Substitutions in a minibinder against a Lactiplantibacillus transcription regulator

The target was a transcription regulator from Lactiplantibacillus: MICRLLAKHVIKDNQAMFIDPSTTTAYLPNYLTERQNIKVITDNLQFAVAANQMTNLTLFLTGGSLRPNSNSLLGSHTIQDIGMFRPQLAIVSCSTLDNTGAYIADMEQADVKIAMMRSARESILVADHTKFQSDNSDYIQLAKFPAWSTIVTDVAPADHFLNEMKRLGVKVIYPKAK

The starting minibinder was: MTEKHKRIKERNSESFKRQIEEYKNNPFISPEDAEEAEAAYEEFLEEFDENPDDFDPDSKKGSYYINGDEGNQ

Folding the sequences together gives this model.
């Protein structure tokens, strides 16, 4: 659901973008077959493998360190590589969000996401409905709203959240119910 | 479903199939991740058949909201 909304309404031809690791965006390359001349900078090996076979995508895979059993490249070399680019978009995920902002528990992942958002012209937050909750273990704030111009989700958020994003000028895109 | 929709479905499906095949053959990809990719492909097929215009970047039609308003963008 989120990937088709990203591919249709957020991603445009001839754009460059950061895409961070997420189960939400892991399959995004498969939705981009009708787009042309897309450039992606990513720190995710799984995404890189999926995108490598697509002739309409140009891929830059960052350097950095891998954790055991991880597909994410992390650390100062990852941050340095991100700093070389000024793409149109940063498409980033979070662990939780509420009316105030988006949160995560892992500092190295937070550093990469923040670097992406700092370097891009516009930031997009992707989060499925399970992320709309408080979790004390997610103690690192990625940013406060309205740091993202757009939030893309899979189910209609609560009215209090939609009202706050409308007040802040943040778009919230979600599919119609089945 | 138009001929354009059929071509889009074929291209996206081929891309999914390549990703699934790569996951099954890649020692760095867990069997659970390969199963997840197969489930994502099945979900894509259902979503496409229900809302094919959502997959056409040139279509003005769509099945989504922006802040609670119906979207055509």
């Amino acid at each position: 659901m989120i990937c088709r909304l990203l591919a249709k309404h957020v991603i445009k031809d001839n754009q460059a973008m950061f895409i961070d690791p997420s189960t939400t965006t892991a399959y995004l390359p498969n939705y981009l077959t009708e787009r042309q001349n897309i450039k992606v900078i990513t720190d995710n090996l799984q995404f890189a493998v999926a995108a490598n076979q697509m002739t309409n995508l140009t891929l830059f895979l960052t350097g950095g360190s891998l954790r055991p059993n991880s597909n994410s490249l992390l650390g100062s070399h990852t941050i340095q590589d991100i700093g070389m680019f000024r793409p149109q978009l940063a498409i980033v995920s979070c662990s939780t969000l509420d009316n105030t902002g988006a949160y995560i528990a892992d500092m190295e992942q937070a550093d990469v996401k923040i670097a992406m958002m700092r370097s891009a012209r516009e930031s997009i937050l992707v989060a499925d409905h399970t992320k709309f909750q408080s979790d004390n273990s997610d103690y690192i704030q990625l940013a406060k709203f309205p740091a993202w111009s757009t939030i893309v989700t899979d189910v209609a958020p609560a009215d209090h959240f939609l009202n706050e994003m409308k007040r802040l000028g943040v778009k919230v895109i979600y599919p119609k119910a089945k | 479903m138009t001929e354009k929709h059929k071509r889009i479905k074929e291209r996206n499906s081929e891309s999914f199939k390549r990703q699934i095949e790569e996951y099954k053959n890649n020692p760095f990809i867990s069997p659970e991740d390969a199963e997840e990719a197969e489930a994502a492909y099945e979900e894509f097929l259902e979503e496409f058949d229900e809302n094919p215009d959502d997959f056409d970047p040139d279509s003005k039609k769509g099945s989504y909201y922006i802040n609670g308003d119906e979207g055509n963008q």

All structures and binding changes described here were predicted by computer, not observed in experiments.

The first mutant carried Y65→K. In the binder's strand, Y65 paired its backbone with target Y174 and rested against Y174 and K176. The predicted consequence was preserved binding, so the starting design remained the current lead. Lysine made the same contacts, suggesting that the ring was dispensable.

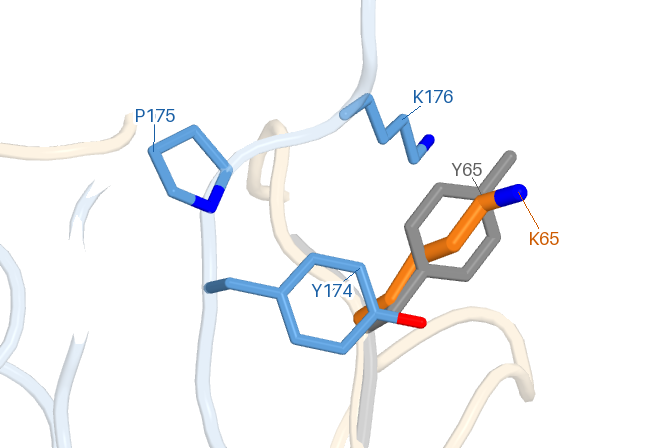
Y65→K beside target Y174, P175 and K176, with the old side chain gray, the new one orange and target residues blue. The close-ups each come from a single predicted structure, whose polar contacts are dashed; only those that persist from model to model count as bonds in the text.

Next came F55→H with I66→V. The binder's loop residue F55 lay against target R4 and Y31, and its strand residue I66 against target K171. This mutant was predicted to bind more avidly than the current lead, and replaced it. Both new residues kept those partners, while binder S63 settled against target K176 and binder D56 lost a hydrogen bond to target K8. A more polar ring may suit the spot beside R4, but neither substitution was tested alone.

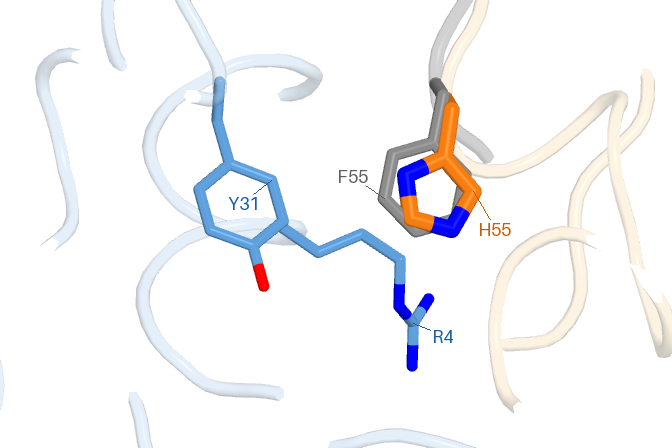
F55→H beside target R4 and Y31.

F44→I was then paired with D54→L. F44, in the binder's second helix, touched target Y31, and the loop residue D54 formed a salt bridge with target R4. Modelled binding trailed far behind that of the current lead. No reliable bound arrangement emerged, so the loss of an aromatic contact and a charge pair is only a plausible explanation.

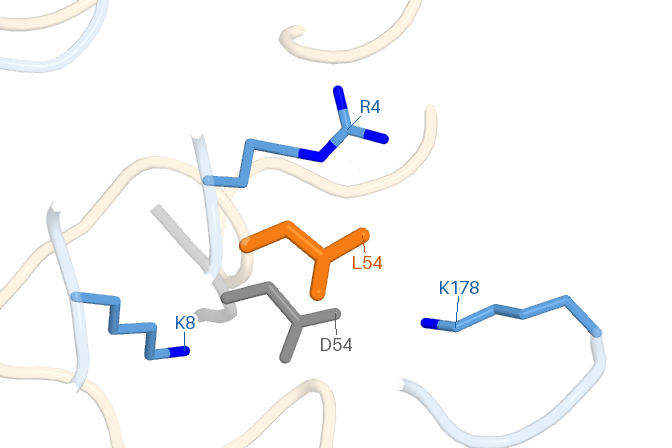
D54→L with target R4, K8 and K178.

Another mutant combined H55→E and K61→Y in the binder's loop. H55 sat against target R4 and Y31, while the backbone of K61 hydrogen-bonded to target K8. For this variant, binding was expected to be much weaker than the current lead's. E55 only grazed K8, Y61 found no lasting partner, and the binder's first helix lost hydrogen bonds to target A26 and N30. Glutamate may be a poor substitute for a ring, even near an arginine, though either change could be responsible.

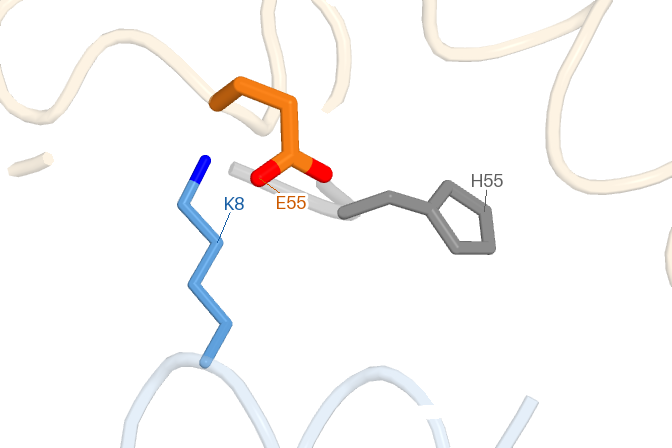
H55→E near target K8, with the old binder overlaid on the new pose.

D54→A and N67→V followed. Binder D54 paired with target R4, and the strand residue N67 hydrogen-bonded to the backbone of target V170 and V172 while touching K171 and V172. Introducing both lowered predicted binding. A54 still touched R4 but could not form the salt bridge. V67 kept its backbone pairing with V172 and met target L162 and K166, while binder S63 and G68 lost backbone hydrogen bonds. The lost polar contacts may have outweighed the new packing.

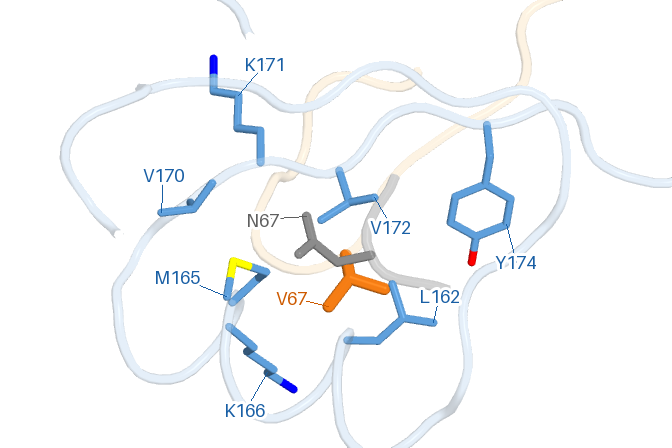
N67→V among target L162, M165, K166, V170, K171, V172 and Y174.

In the binder's first helix, I8→A came with F16→A. I8 leaned on target E34, and F16 nestled among target Y27, N30 and Y31. The computed consequence was greatly weakened binding. The complex could not be modelled with confidence. Trimming both large hydrophobic side chains probably removed surface that seated the helix, although their separate roles remain unknown.

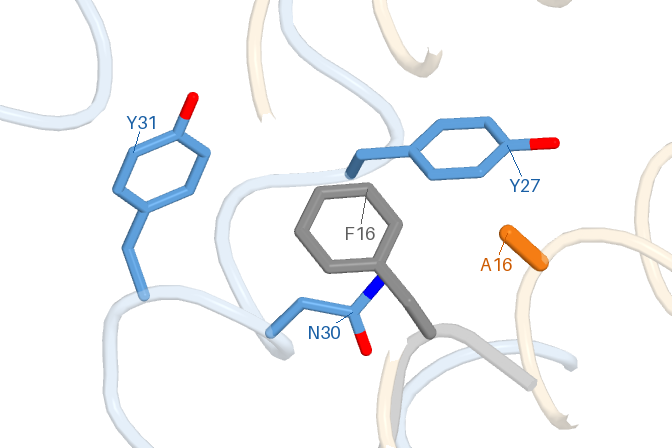
F16→A with target Y27, N30 and Y31.

N12→Q lengthened a side chain in the same helix that hydrogen-bonded to target T33. The mutant was expected to bind more avidly than the current lead, and the substitution was carried forward. Q12 now lay against T33, while binder R11 lost its contact there. The extra methylene probably let glutamine cover the threonine better while remaining polar.

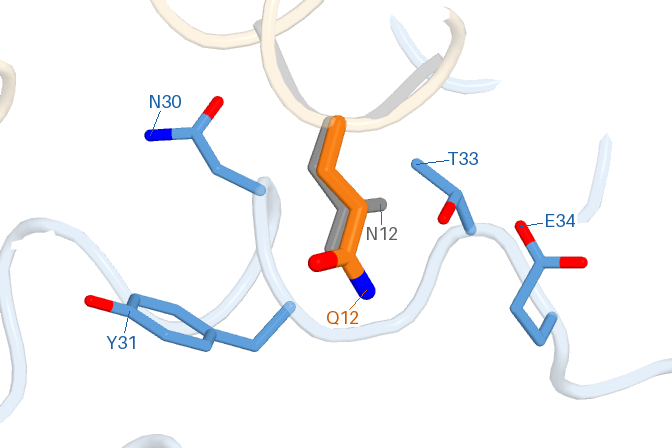
N12→Q beside target N30, Y31, T33 and E34.

Y65→V was tried with D69→E. Binder Y65 lay along target Y174 and K176, and the loop residue D69 just brushed target K166. Predicted binding resembled that of the current lead, which stayed in place. Both replacements kept the old contacts, and binder Y64 gained one with target I173. Valine suits strands, and the backbone pairing apparently needed no large side chain.

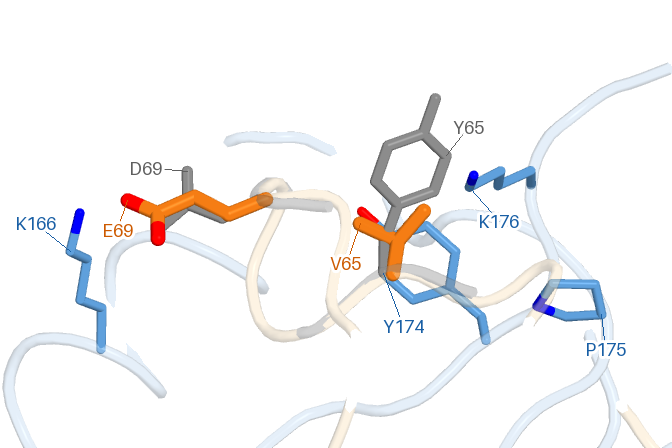
Y65→V and D69→E with target K166, Y174, P175 and K176.

D53→Y altered a binder loop residue whose backbone hydrogen-bonded to target K8. For this variant, expected binding was on par with the current lead's, and the change was not kept. Tyrosine made the same bond, presumably because the side chain took no part in it.

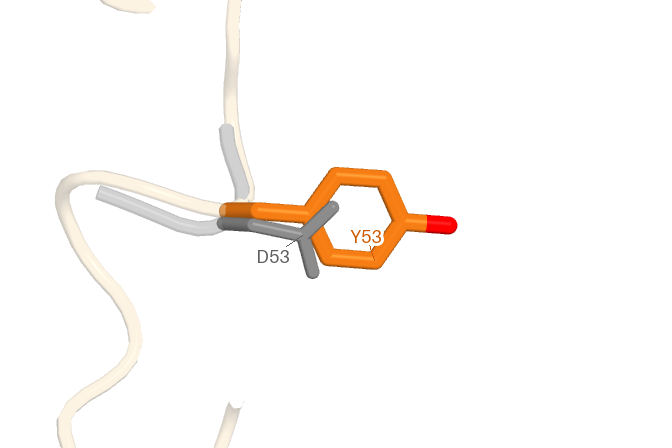
D53→Y, with no target residue near enough to draw.

Y65→K returned alongside E70→P. Binder Y65 contacted target Y174 and K176, and E70, in the binder's tail, formed a salt bridge with K176. Introducing the pair left modelled binding intact and the current lead in place. K65 preserved the strand contacts, whereas P70 had no stable partner. New hydrogen bonds appeared elsewhere, to target Y27, Q46 and K176, so the salt bridge may have been either minor or compensated for.

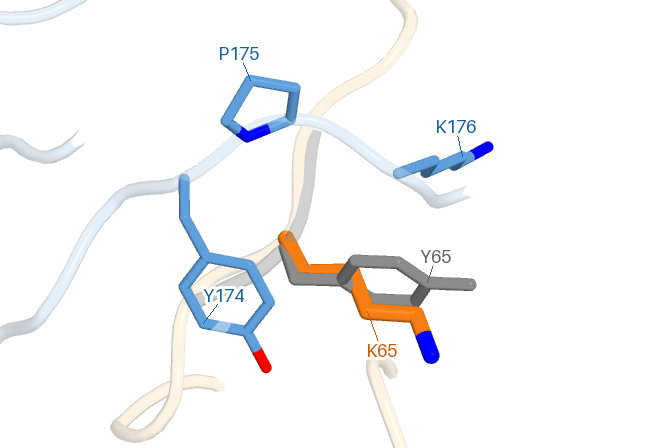
Y65→K with target Y174, P175 and K176.

R18→M changed a residue in the binder's first helix that scarcely reached target Q53. The predicted consequence was essentially unchanged binding, and arginine stayed. Methionine rested against Q53, and the backbones of binder M18 and Q19 hydrogen-bonded to it. These added contacts apparently counted for little.

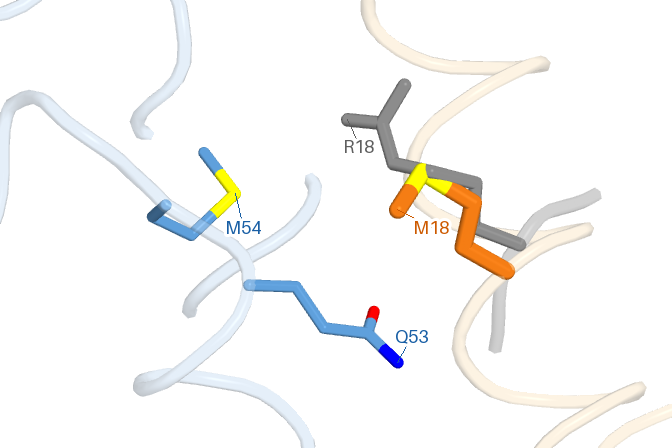
R18→M beside target Q53 and M54.

Y65→K was then tested alone on the current lead, where the tyrosine still met target Y174 and K176. The mutant was predicted to bind about as well as that design and was set aside. Lysine again reproduced the contacts, supporting the idea that this position worked mainly through its backbone.

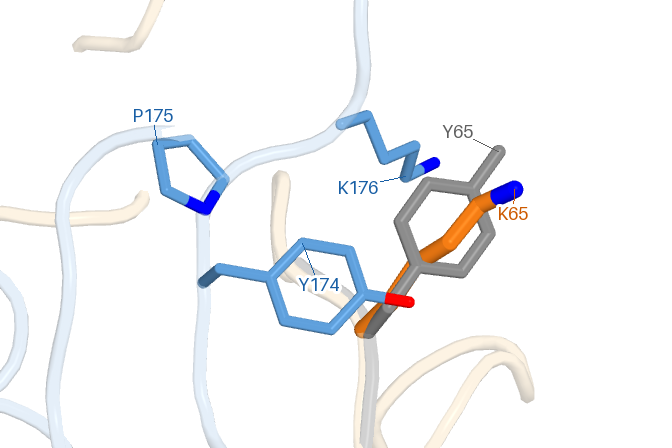
Y65→K next to target Y174, P175 and K176.

D53→R reversed the charge of a binder loop residue that held target K8 through its backbone. Computed binding resembled that of the current lead, which was retained. The bond survived, although binder Y23 lost touch with target Q46. With aspartate, tyrosine and arginine all tolerated, this side chain probably pointed away from the target.

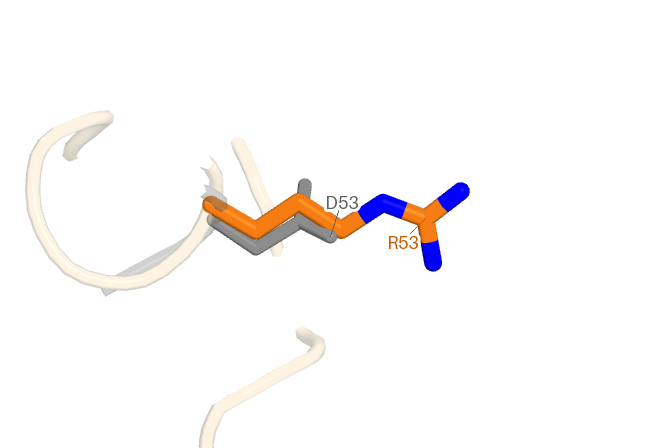
D53→R, with no target residue close enough to show.

I8→E and E36→G changed both binder helices. I8 rested on target E34, and E36 only skimmed target Y27. For this variant, binding was expected to be far weaker than the current lead's. E8 still touched E34 and the backbone of G36 hydrogen-bonded to Y27, but binder A37 no longer packed against that tyrosine. These modest shifts hardly explain so large a drop. Repulsion between the glutamates, loosening of the helix by glycine, or both could be the cause.

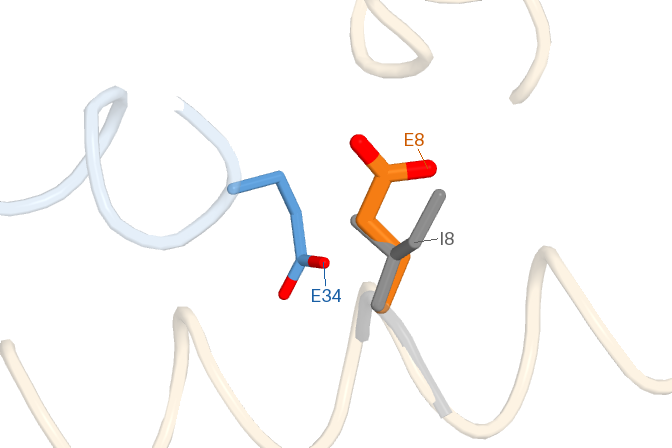
I8→E beside target E34.

N67→F replaced the binder's strand asparagine, which hydrogen-bonded to the backbone of target V170 and V172 and touched K171. Introducing it raised predicted binding, making this mutant the current lead. F67 kept the backbone pairing with V172 and pressed against target L162, K166 and V172. Nearby, binder Y64 and V66 gained contacts with target H9, though some contacts with K171, Y174 and K176 were lost. The ring probably covered a nonpolar patch well enough to repay the missing hydrogen bonds. Valine had reached part of this patch, but it was smaller and came with D54→A.

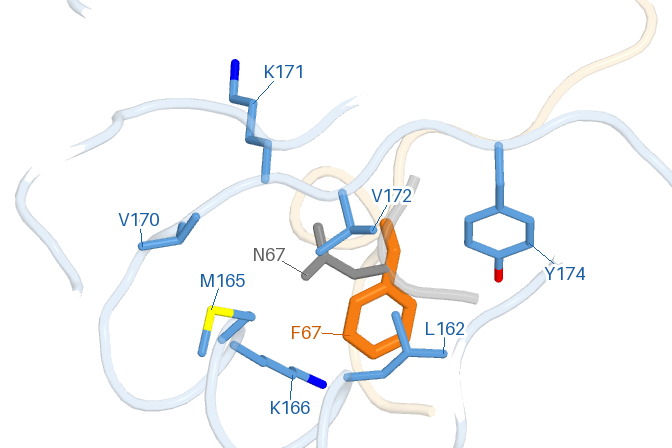
N67→F among target L162, M165, K166, V170, K171, V172 and Y174.

D54→S changed the binder aspartate that formed a salt bridge with target R4. The predicted consequence was weakened binding, so aspartate stayed. Serine still touched R4 and hydrogen-bonded to it, but binder S63 lost its backbone pairing with target K176, and binder Y64 lost contacts with target K8 and H9. A neutral hydrogen bond apparently could not replace the charge pair, consistent with the mutants carrying leucine or alanine here.

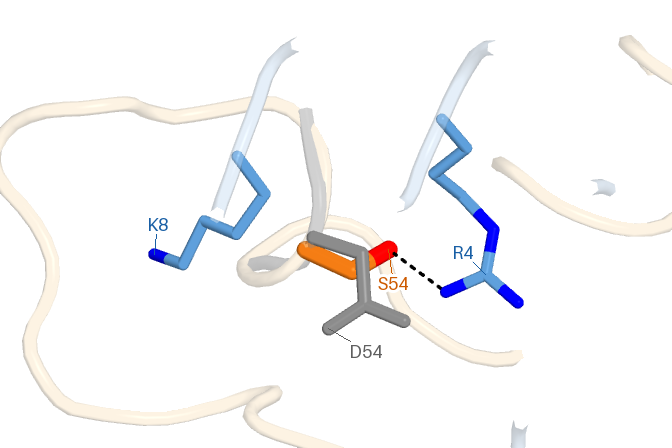
D54→S beside target R4 and K8.

The best design carried N12→Q, F55→H, I66→V and N67→F, and was predicted to bind far better than the start, with a confidently modelled interface: MTEKHKRIKERQSESFKRQIEEYKNNPFISPEDAEEAEAAYEEFLEEFDENPDDHDPDSKKGSYYVFGDEGNQ

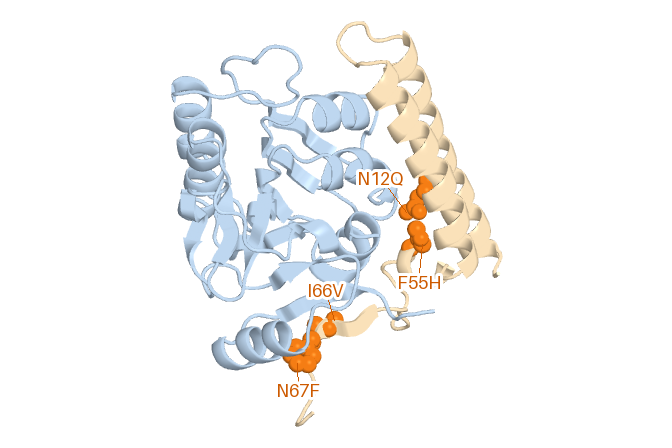
The final complex, with the target pale blue, the binder pale orange and side chains that differ from the start as orange spheres.

For this target, the predictions favor a binder strand that pairs its backbone with target V172 and Y174 and sets a large hydrophobic side chain, phenylalanine at 67, against target L162, K166 and V172. They also favor a negative charge at binder position 54, facing target R4, and glutamine at 12, against target T33. Each of these side-chain preferences was isolated by a single substitution.

Paired substitutions give less certain support for keeping the binder's hydrophobic I8 beside target E34, its rings at 16, 44 and 55 around target Y31, and valine at 66. Binder positions 53 and 65, which seem to work through the backbone, tolerated varied side chains, and 18, 69 and 70 each accepted the one replacement tried. The predictions argue against neutralizing D54 and, more tentatively, against stripping those rings, placing an acid opposite target E34 or putting glycine in the second helix.